Sequence changes in an antibody Fv designed against a bacterial TetR family transcriptional regulator

The target is a bacterial transcriptional regulator of the TetR family, with the sequence: MPEDSVEHAVGDGLLLLHEDFRNPVLRARGAAWGTVLARALGRPLHADEAEGVRLGCQLARVWQGALVWWAFTREGAPRVALKTALEDWLRTAGY

Starting Fv, numbered sequentially along each chain: VH: EVKLVESGGGLVQPGGSRKLSCAASGFFFFLHPMAWVRQAPGKGPEWVAFIRANPTNKYYADTVTGRFTISRENAKNTLYLEMSSLRSEDTAMYYCARLQRFSPRGYFIDYWGQGTSVTVSS VL: DVVMTQTPLSLPVSLGDQASISCRSSQSLVDSDGDTSLHWYLQKPGQSPKLLIYKVSTRFSGVPDRFSGSGSGTDFTLKISRVEAEDLGVYFCSQLFGNSLTFGGGTKLEIK

In silico complex, binder last:
């Protein structure tokens, strides 16, 4: 479940990225999870699936960047940091 | 399963106030623009208020501007409509509506709640 | 403001008939992306409205293919190829673009 994977995003995720990229099975699972997340985030933004996936990919990248930034700063709860970053994107993009 | 459940309606005296709530579930609420749409008995639907996924972007029909306030608590998956200075012409079924985008500024309502009735009478 | 005008106001039919409902807007509903913001809803007695067709002609999930939408610019039509009892109720067209949402006055589809 993509929500479960995202909710476990912390230092372990950052430390394991190198292995995920090198292992074909783990890399394939990461790509599949990313696709599921992009579709889930993008569906509310656009009824056309291709455009929804494009927008959802932008949100997924914001999500991942916020996790990395939170992992460096450790300020507040990670869920709050993620939510703030996504809401900032929505504001800037006019949603 | 998308679910929208309105509450808070009832009888109100003219000049009174009422707060409506809409509990949302089954989707990422914070990503969806939301609206309140009302329907007087025997009439077509009438837009009341619209709020974007960003809660600071709010828009109102001229008939309710200055009297009604739309808001949302994204953490609680809840949409609100605060109504004040109520008049008899505000008597209607009030629907919570979820908006789906199909273009940068184009929308349609894909799901409506069951509605909550507000009756303004002396 | 965009004004949405529906005709007829009432459409008596027999089951199995074809039905045709017209909606006209006071201005073009084509947006800057070339999409047209015209949608159709059905409200059955005692129920909230439900989406039938969005963007002129795209059927929403679960809507039977006897419903079809067409039109462009300012003139739009909803057709029902064979009316069934479950199709009775009030049909609304609407537009929803930017900060503007407007509904037509409705067309009641009823048995003769």

All structures and outcomes here are computed predictions, and none has been tested experimentally.

The first design combines VH His32Trp in CDR-H1 with VH Gln100Val in CDR-H3. Both original residues contact target Pro44, and Gln100 also meets target Ala47 and hydrogen bonds to the backbone of target Arg43. The design is a poorer predicted binder and is not kept. No reliable complex is modelled. Valine cannot make the side-chain hydrogen bond and tryptophan may crowd Pro44, but the effects cannot be separated.

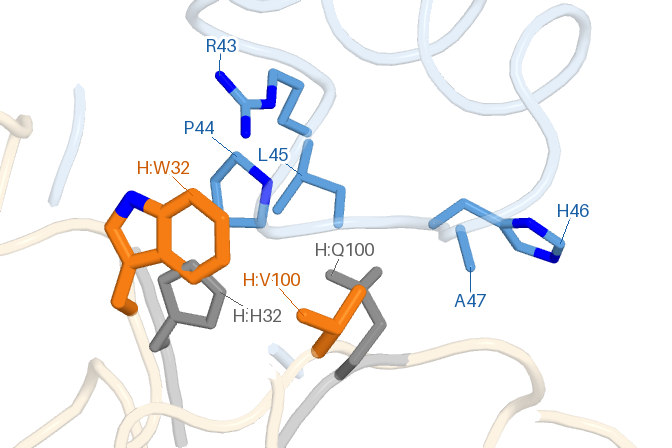
VH Gln100Val and His32Trp near target Arg43 to Ala47, with old side chains gray, new ones orange and target residues blue. Dashes in these pictures mark polar contacts in a single prediction; the text goes by what most predictions agree on, which may be fewer bonds.

The next design carries VL Leu96Phe, at a CDR-L3 position with no persistent target contact. Predicted binding is unchanged, and the parent sequence stays. Phenylalanine also makes no lasting contact, which probably explains the tolerance.

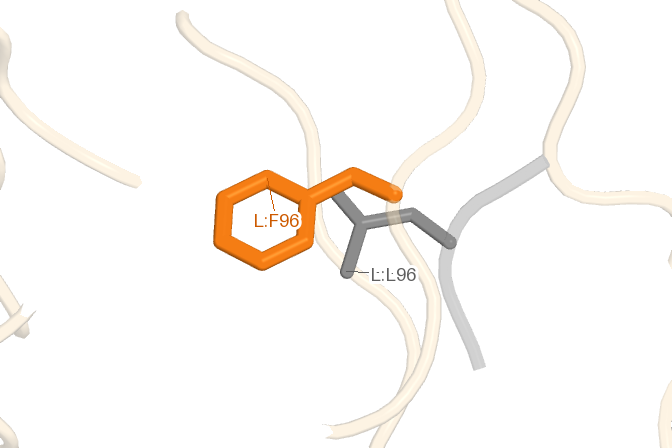
VL Leu96Phe, with no target residue close enough to draw.

VH Leu31Trp is paired with VH Arg101Leu. Leu31 lies against target Leu41, Pro44 and Leu90, while Arg101 contacts target Leu45 and Tyr95 and shares a backbone hydrogen bond with target Ala47. This design is predicted to bind worse and is dropped. Its placement is uncertain. Tryptophan may be too large for the hydrophobic patch, or leucine may lack the reach and polarity of arginine.

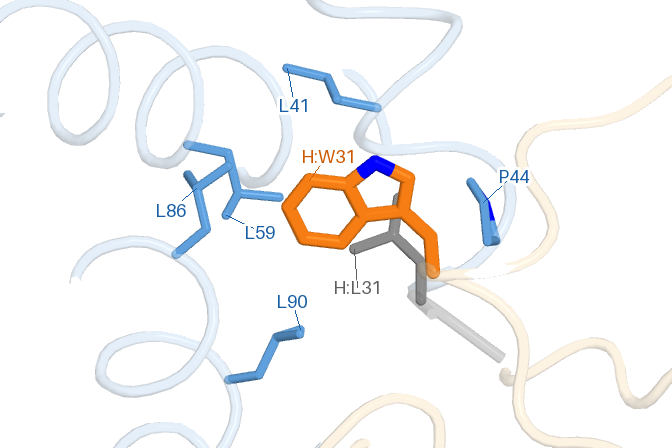
VH Leu31Trp near target Leu41, Pro44, Leu59, Leu86 and Leu90.

Another design joins VH Arg52Val and Ala53Met in CDR-H2 with VL Tyr54Lys in the framework. Arg52 rests on target Tyr95, Ala53 grazes target Leu90 and Tyr95, and Tyr54 grazes target Ala47. Predicted binding is reduced, so the parent sequence stands. The model finds no dependable arrangement. Lost reach at 52 or crowding at 53 could contribute, although no change is isolated.

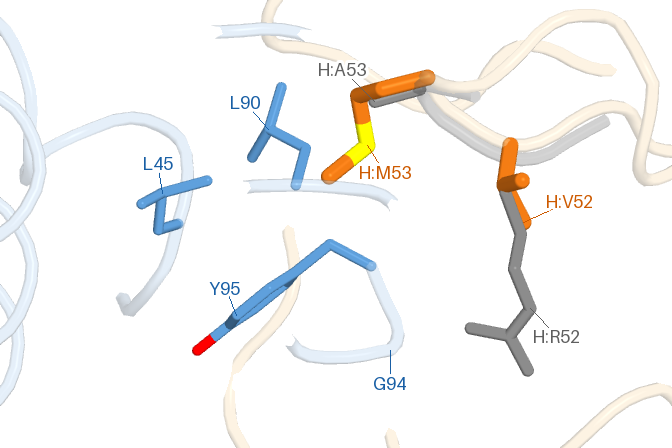
VH Ala53Met and Arg52Val near target Leu45, Leu90, Gly94 and Tyr95.

VH His32Ser shrinks a residue that contacts target Pro44. The design is predicted to bind about as well as the parent sequence and is not adopted. Serine only brushes Pro44, but VH Leu31 gains target Leu45, and VH Gln100 gains contact and a backbone hydrogen bond with target His46. These gains may offset the loss of the ring.

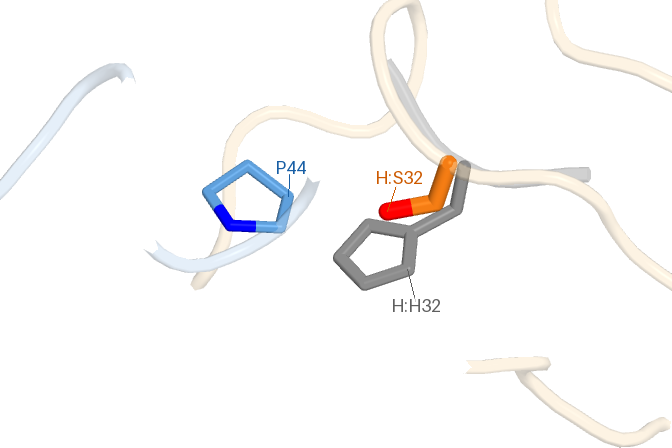
VH His32Ser beside target Pro44.

VH Arg101Gly removes the side chain that meets target Leu45 and Tyr95, at the residue whose backbone bonds to target Ala47. The result is a poorer predicted binder, which is set aside. No reliable complex emerges. Glycine can still form backbone hydrogen bonds, so lost side-chain contacts or a more flexible loop are the likelier causes.

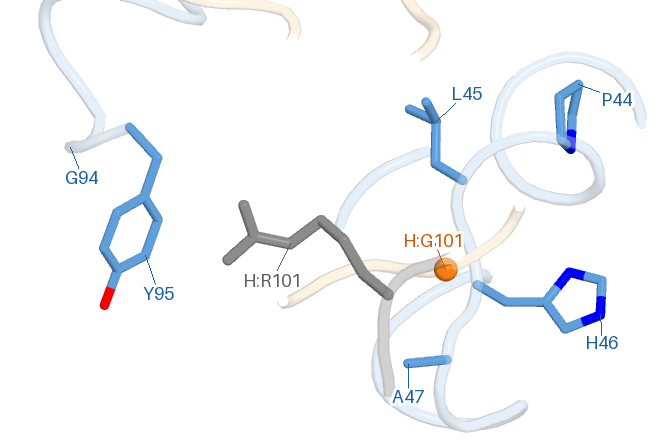
VH Arg101Gly near target Pro44 to Ala47, Gly94 and Tyr95.

VH Arg52Lys, at a residue lying against target Tyr95, is combined with VL Leu96Phe, away from the contact surface. Predicted binding is improved, and this becomes the parent sequence. Lys52 retains Tyr95 and adds a hydrogen bond to the backbone of target Gly94, while Phe96 makes no stable contact. Because Leu96Phe was neutral alone, the lysine is the likely source, perhaps because its slimmer tip reaches the carbonyl more easily.

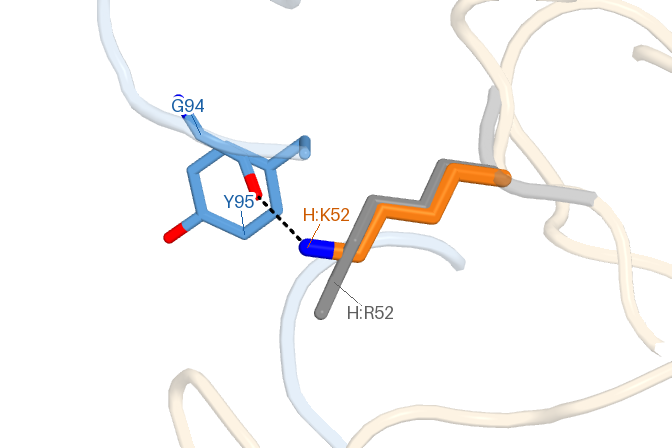
VH Arg52Lys beside target Gly94 and Tyr95.

The following design makes VH Phe28Leu, His32Ser and Ala53Pro. Phe28 contacts target Ala40, His32 contacts target Pro44, and Ala53 lightly meets target Leu90 and Tyr95. It is a better predicted binder, and all three changes are carried forward. Leu28 now lies against target Leu41 and Pro44, Ser32 skims Pro44, and Pro53 sits firmly on Leu90 and Tyr95. VH Phe30 and Leu31 give up Leu90 and gain target Trp63 and Leu45, respectively, and VH Gln100 gains target His46. The hydrophobic contacts appear to settle into a closer fit, though no single change can be credited.

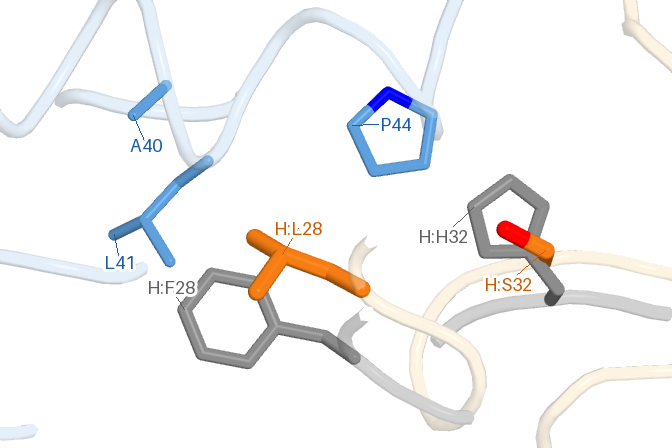
VH Phe28Leu and His32Ser near target Ala40, Leu41 and Pro44.

VH Pro53Gly removes the ring that lies on target Leu90 and Tyr95. Predicted binding is reduced, and proline is retained. Glycine scarcely reaches either residue, VH Phe30 loses target Trp63, and VH Arg101 loses a hydrogen bond to Tyr95. VH Lys52 and Gln100 gain hydrogen bonds to the target backbone and VL Tyr54 gains target Ala47, but these apparently do not replace the fit and rigidity of proline.

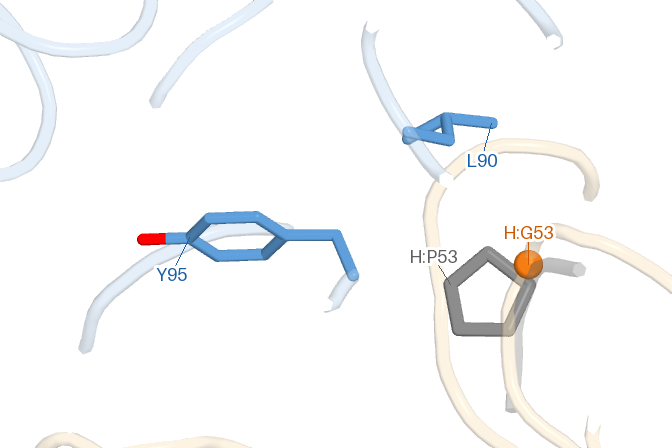
VH Pro53Gly beside target Leu90 and Tyr95.

VH Pro33Met alters a CDR-H1 residue in marginal contact with target Pro44. The design is predicted to bind better and becomes the parent sequence. Met33 has no consistent target contact in this model, while VH Arg101 trades its hydrogen bond to target Tyr95 for one to the backbone of target Gly94. The benefit may be indirect, through loop shape.

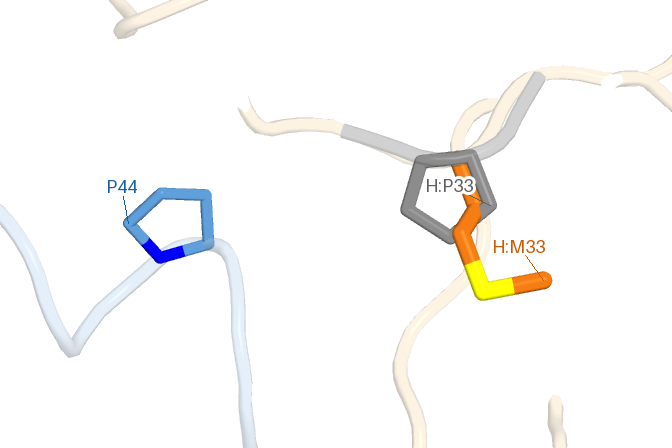
VH Pro33Met near target Pro44.

VL Asp35Asn removes a charge from a CDR-L1 residue with no lasting target contact. Predicted binding is essentially unchanged, and the change is not kept. Asparagine also stays clear of the target, so the charge seems to matter little.

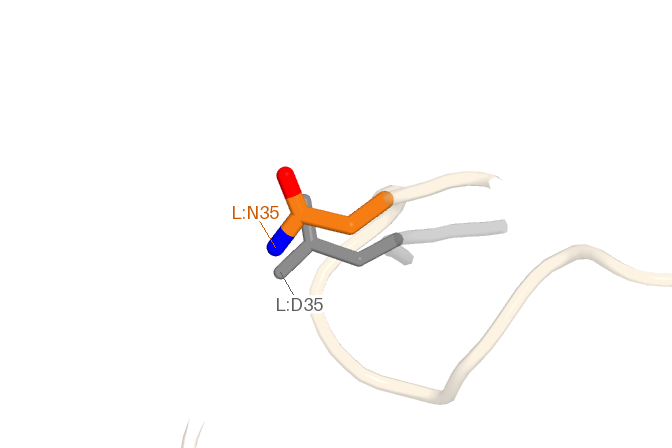
VL Asp35Asn, with no target residue near enough to show.

VH Leu28Phe, Arg101Lys and Ser103Pro are made together. Leu28 contacts target Leu41 and Pro44, Arg101 contacts target Tyr95 and bonds to the backbones of target Ala47 and Gly94, and Ser103 grazes target His46. This is a much poorer predicted binder and is discarded. The complex cannot be modelled with confidence. Lysine may not reproduce the arginine's interactions, proline may distort CDR-H3, or phenylalanine may no longer fit at 28.

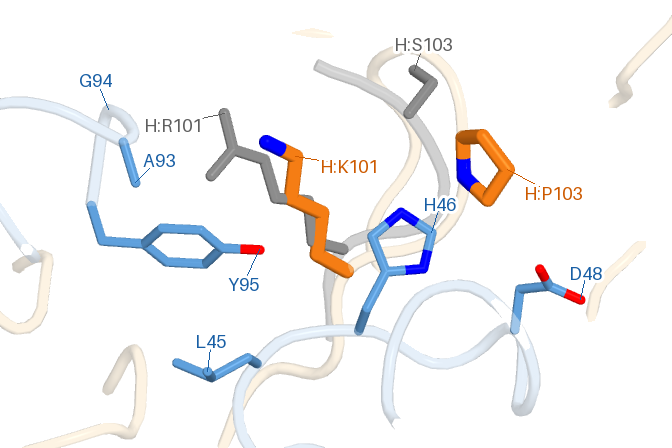
VH Arg101Lys and Ser103Pro near target Leu45, His46, Asp48 and Ala93 to Tyr95.

VL Tyr54Asn replaces the framework ring that brushes target Ala47. The design is neither a better nor a poorer predicted binder, and the parent sequence remains. Asparagine loses the contact, which suggests that it contributes little.

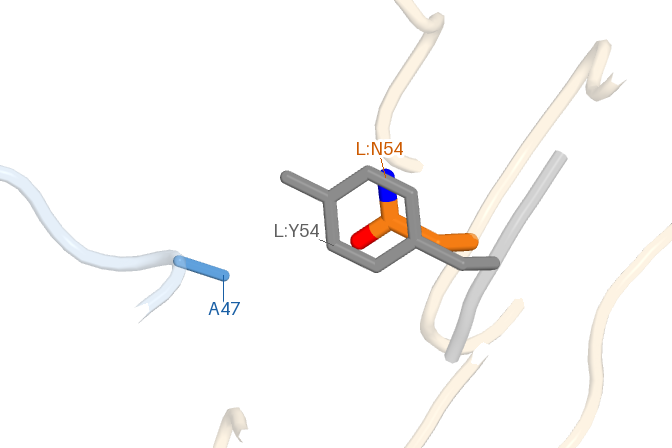
VL Tyr54Asn near target Ala47.

VH Leu99Ala shortens a CDR-H3 residue that has no persistent target contact. Predicted binding is improved, and the change joins the parent sequence. Alanine makes no such contact either, so the contacts do not explain the gain. A smaller side chain might let the loop settle more favorably.

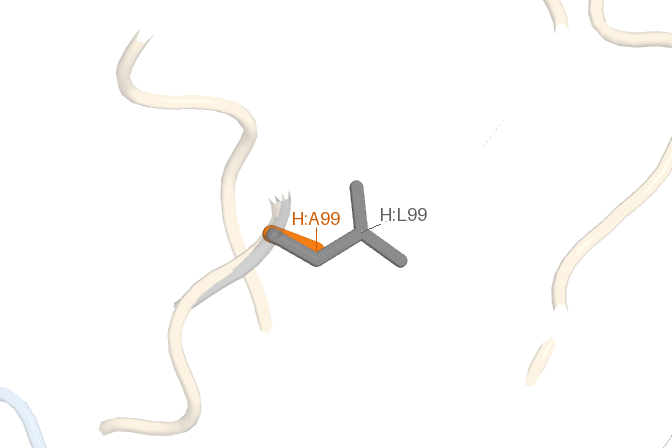
VH Leu99Ala, with no target residue within drawing distance.

VH Pro53Leu puts a larger, branched side chain in place of the ring on target Leu90 and Tyr95. The design is predicted to bind far worse and is not retained. Leucine keeps both contacts and VH Arg101 gains a hydrogen bond to the backbone of target Ala93, but VH Leu28 loses target Leu41, and VH Phe30 loses target Trp63 and Leu86. The extra bulk or lost rigidity probably displaces CDR-H1.

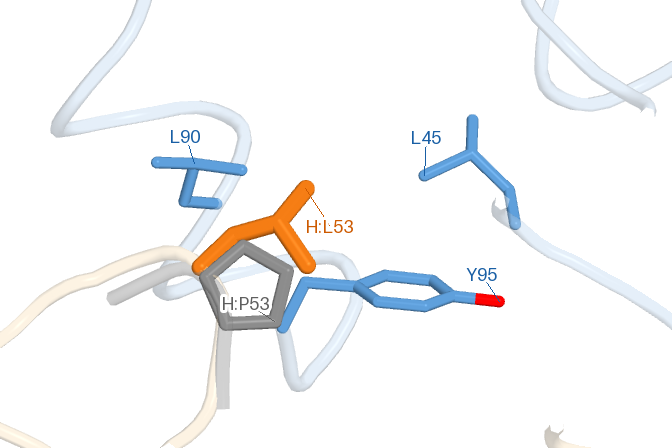
VH Pro53Leu near target Leu45, Leu90 and Tyr95.

The best design overall carries VH Phe28Leu, His32Ser, Pro33Met, Arg52Lys, Ala53Pro and Leu99Ala, with VL Leu96Phe. It is a far better predicted binder than the starting Fv, and its interface is modelled with confidence. In this model VH Met33 does reach target Tyr95, while the hydrogen bonds to target Gly94 are absent.

Final sequence: VH: EVKLVESGGGLVQPGGSRKLSCAASGFLFFLSMMAWVRQAPGKGPEWVAFIKPNPTNKYYADTVTGRFTISRENAKNTLYLEMSSLRSEDTAMYYCARAQRFSPRGYFIDYWGQGTSVTVSS VL: DVVMTQTPLSLPVSLGDQASISCRSSQSLVDSDGDTSLHWYLQKPGQSPKLLIYKVSTRFSGVPDRFSGSGSGTDFTLKISRVEAEDLGVYFCSQFFGNSLTFGGGTKLEIK

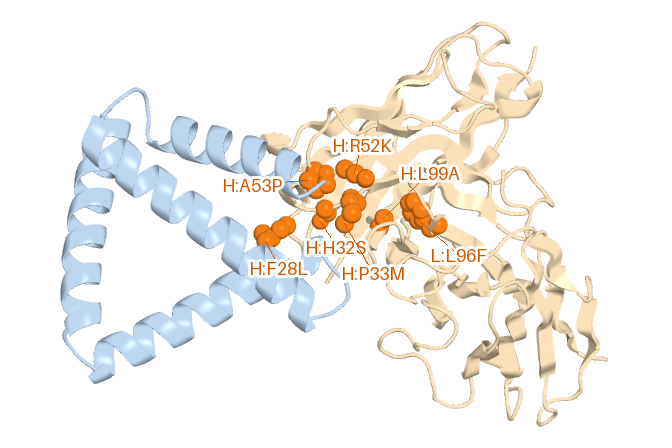
The final complex, with the target pale blue, the binder pale orange and side chains that differ from the start as orange spheres.

The predictions favor an interface carried by VH. The target's helical hydrophobic surface, comprising Leu41, Pro44, Leu45, Leu59, Trp63 and Leu86, is matched by nonpolar VH Leu28, Phe30 and Leu31. Target Leu90 and Tyr95 suit a compact, rigid proline at VH 53, with lysine at VH 52 and methionine at VH 33 also against the tyrosine. The target backbone offers hydrogen bonds at Arg43 to VH Gln100, at Ala47 to the backbone of VH Arg101, and at Tyr95 to the backbone of VH Asn54. VH Phe108 adds nonpolar contact with Ala47. A small side chain is favored at VH 99 and tolerated at VH 32, and the VL changes tested alone matter little. The predictions argue against glycine or leucine at VH 53 and against replacing VH Arg101, although only glycine was tested there alone. Tryptophan at VH 31 or 32 and valine at VH 52 or 100 are also suspect, on the weaker evidence of combined changes.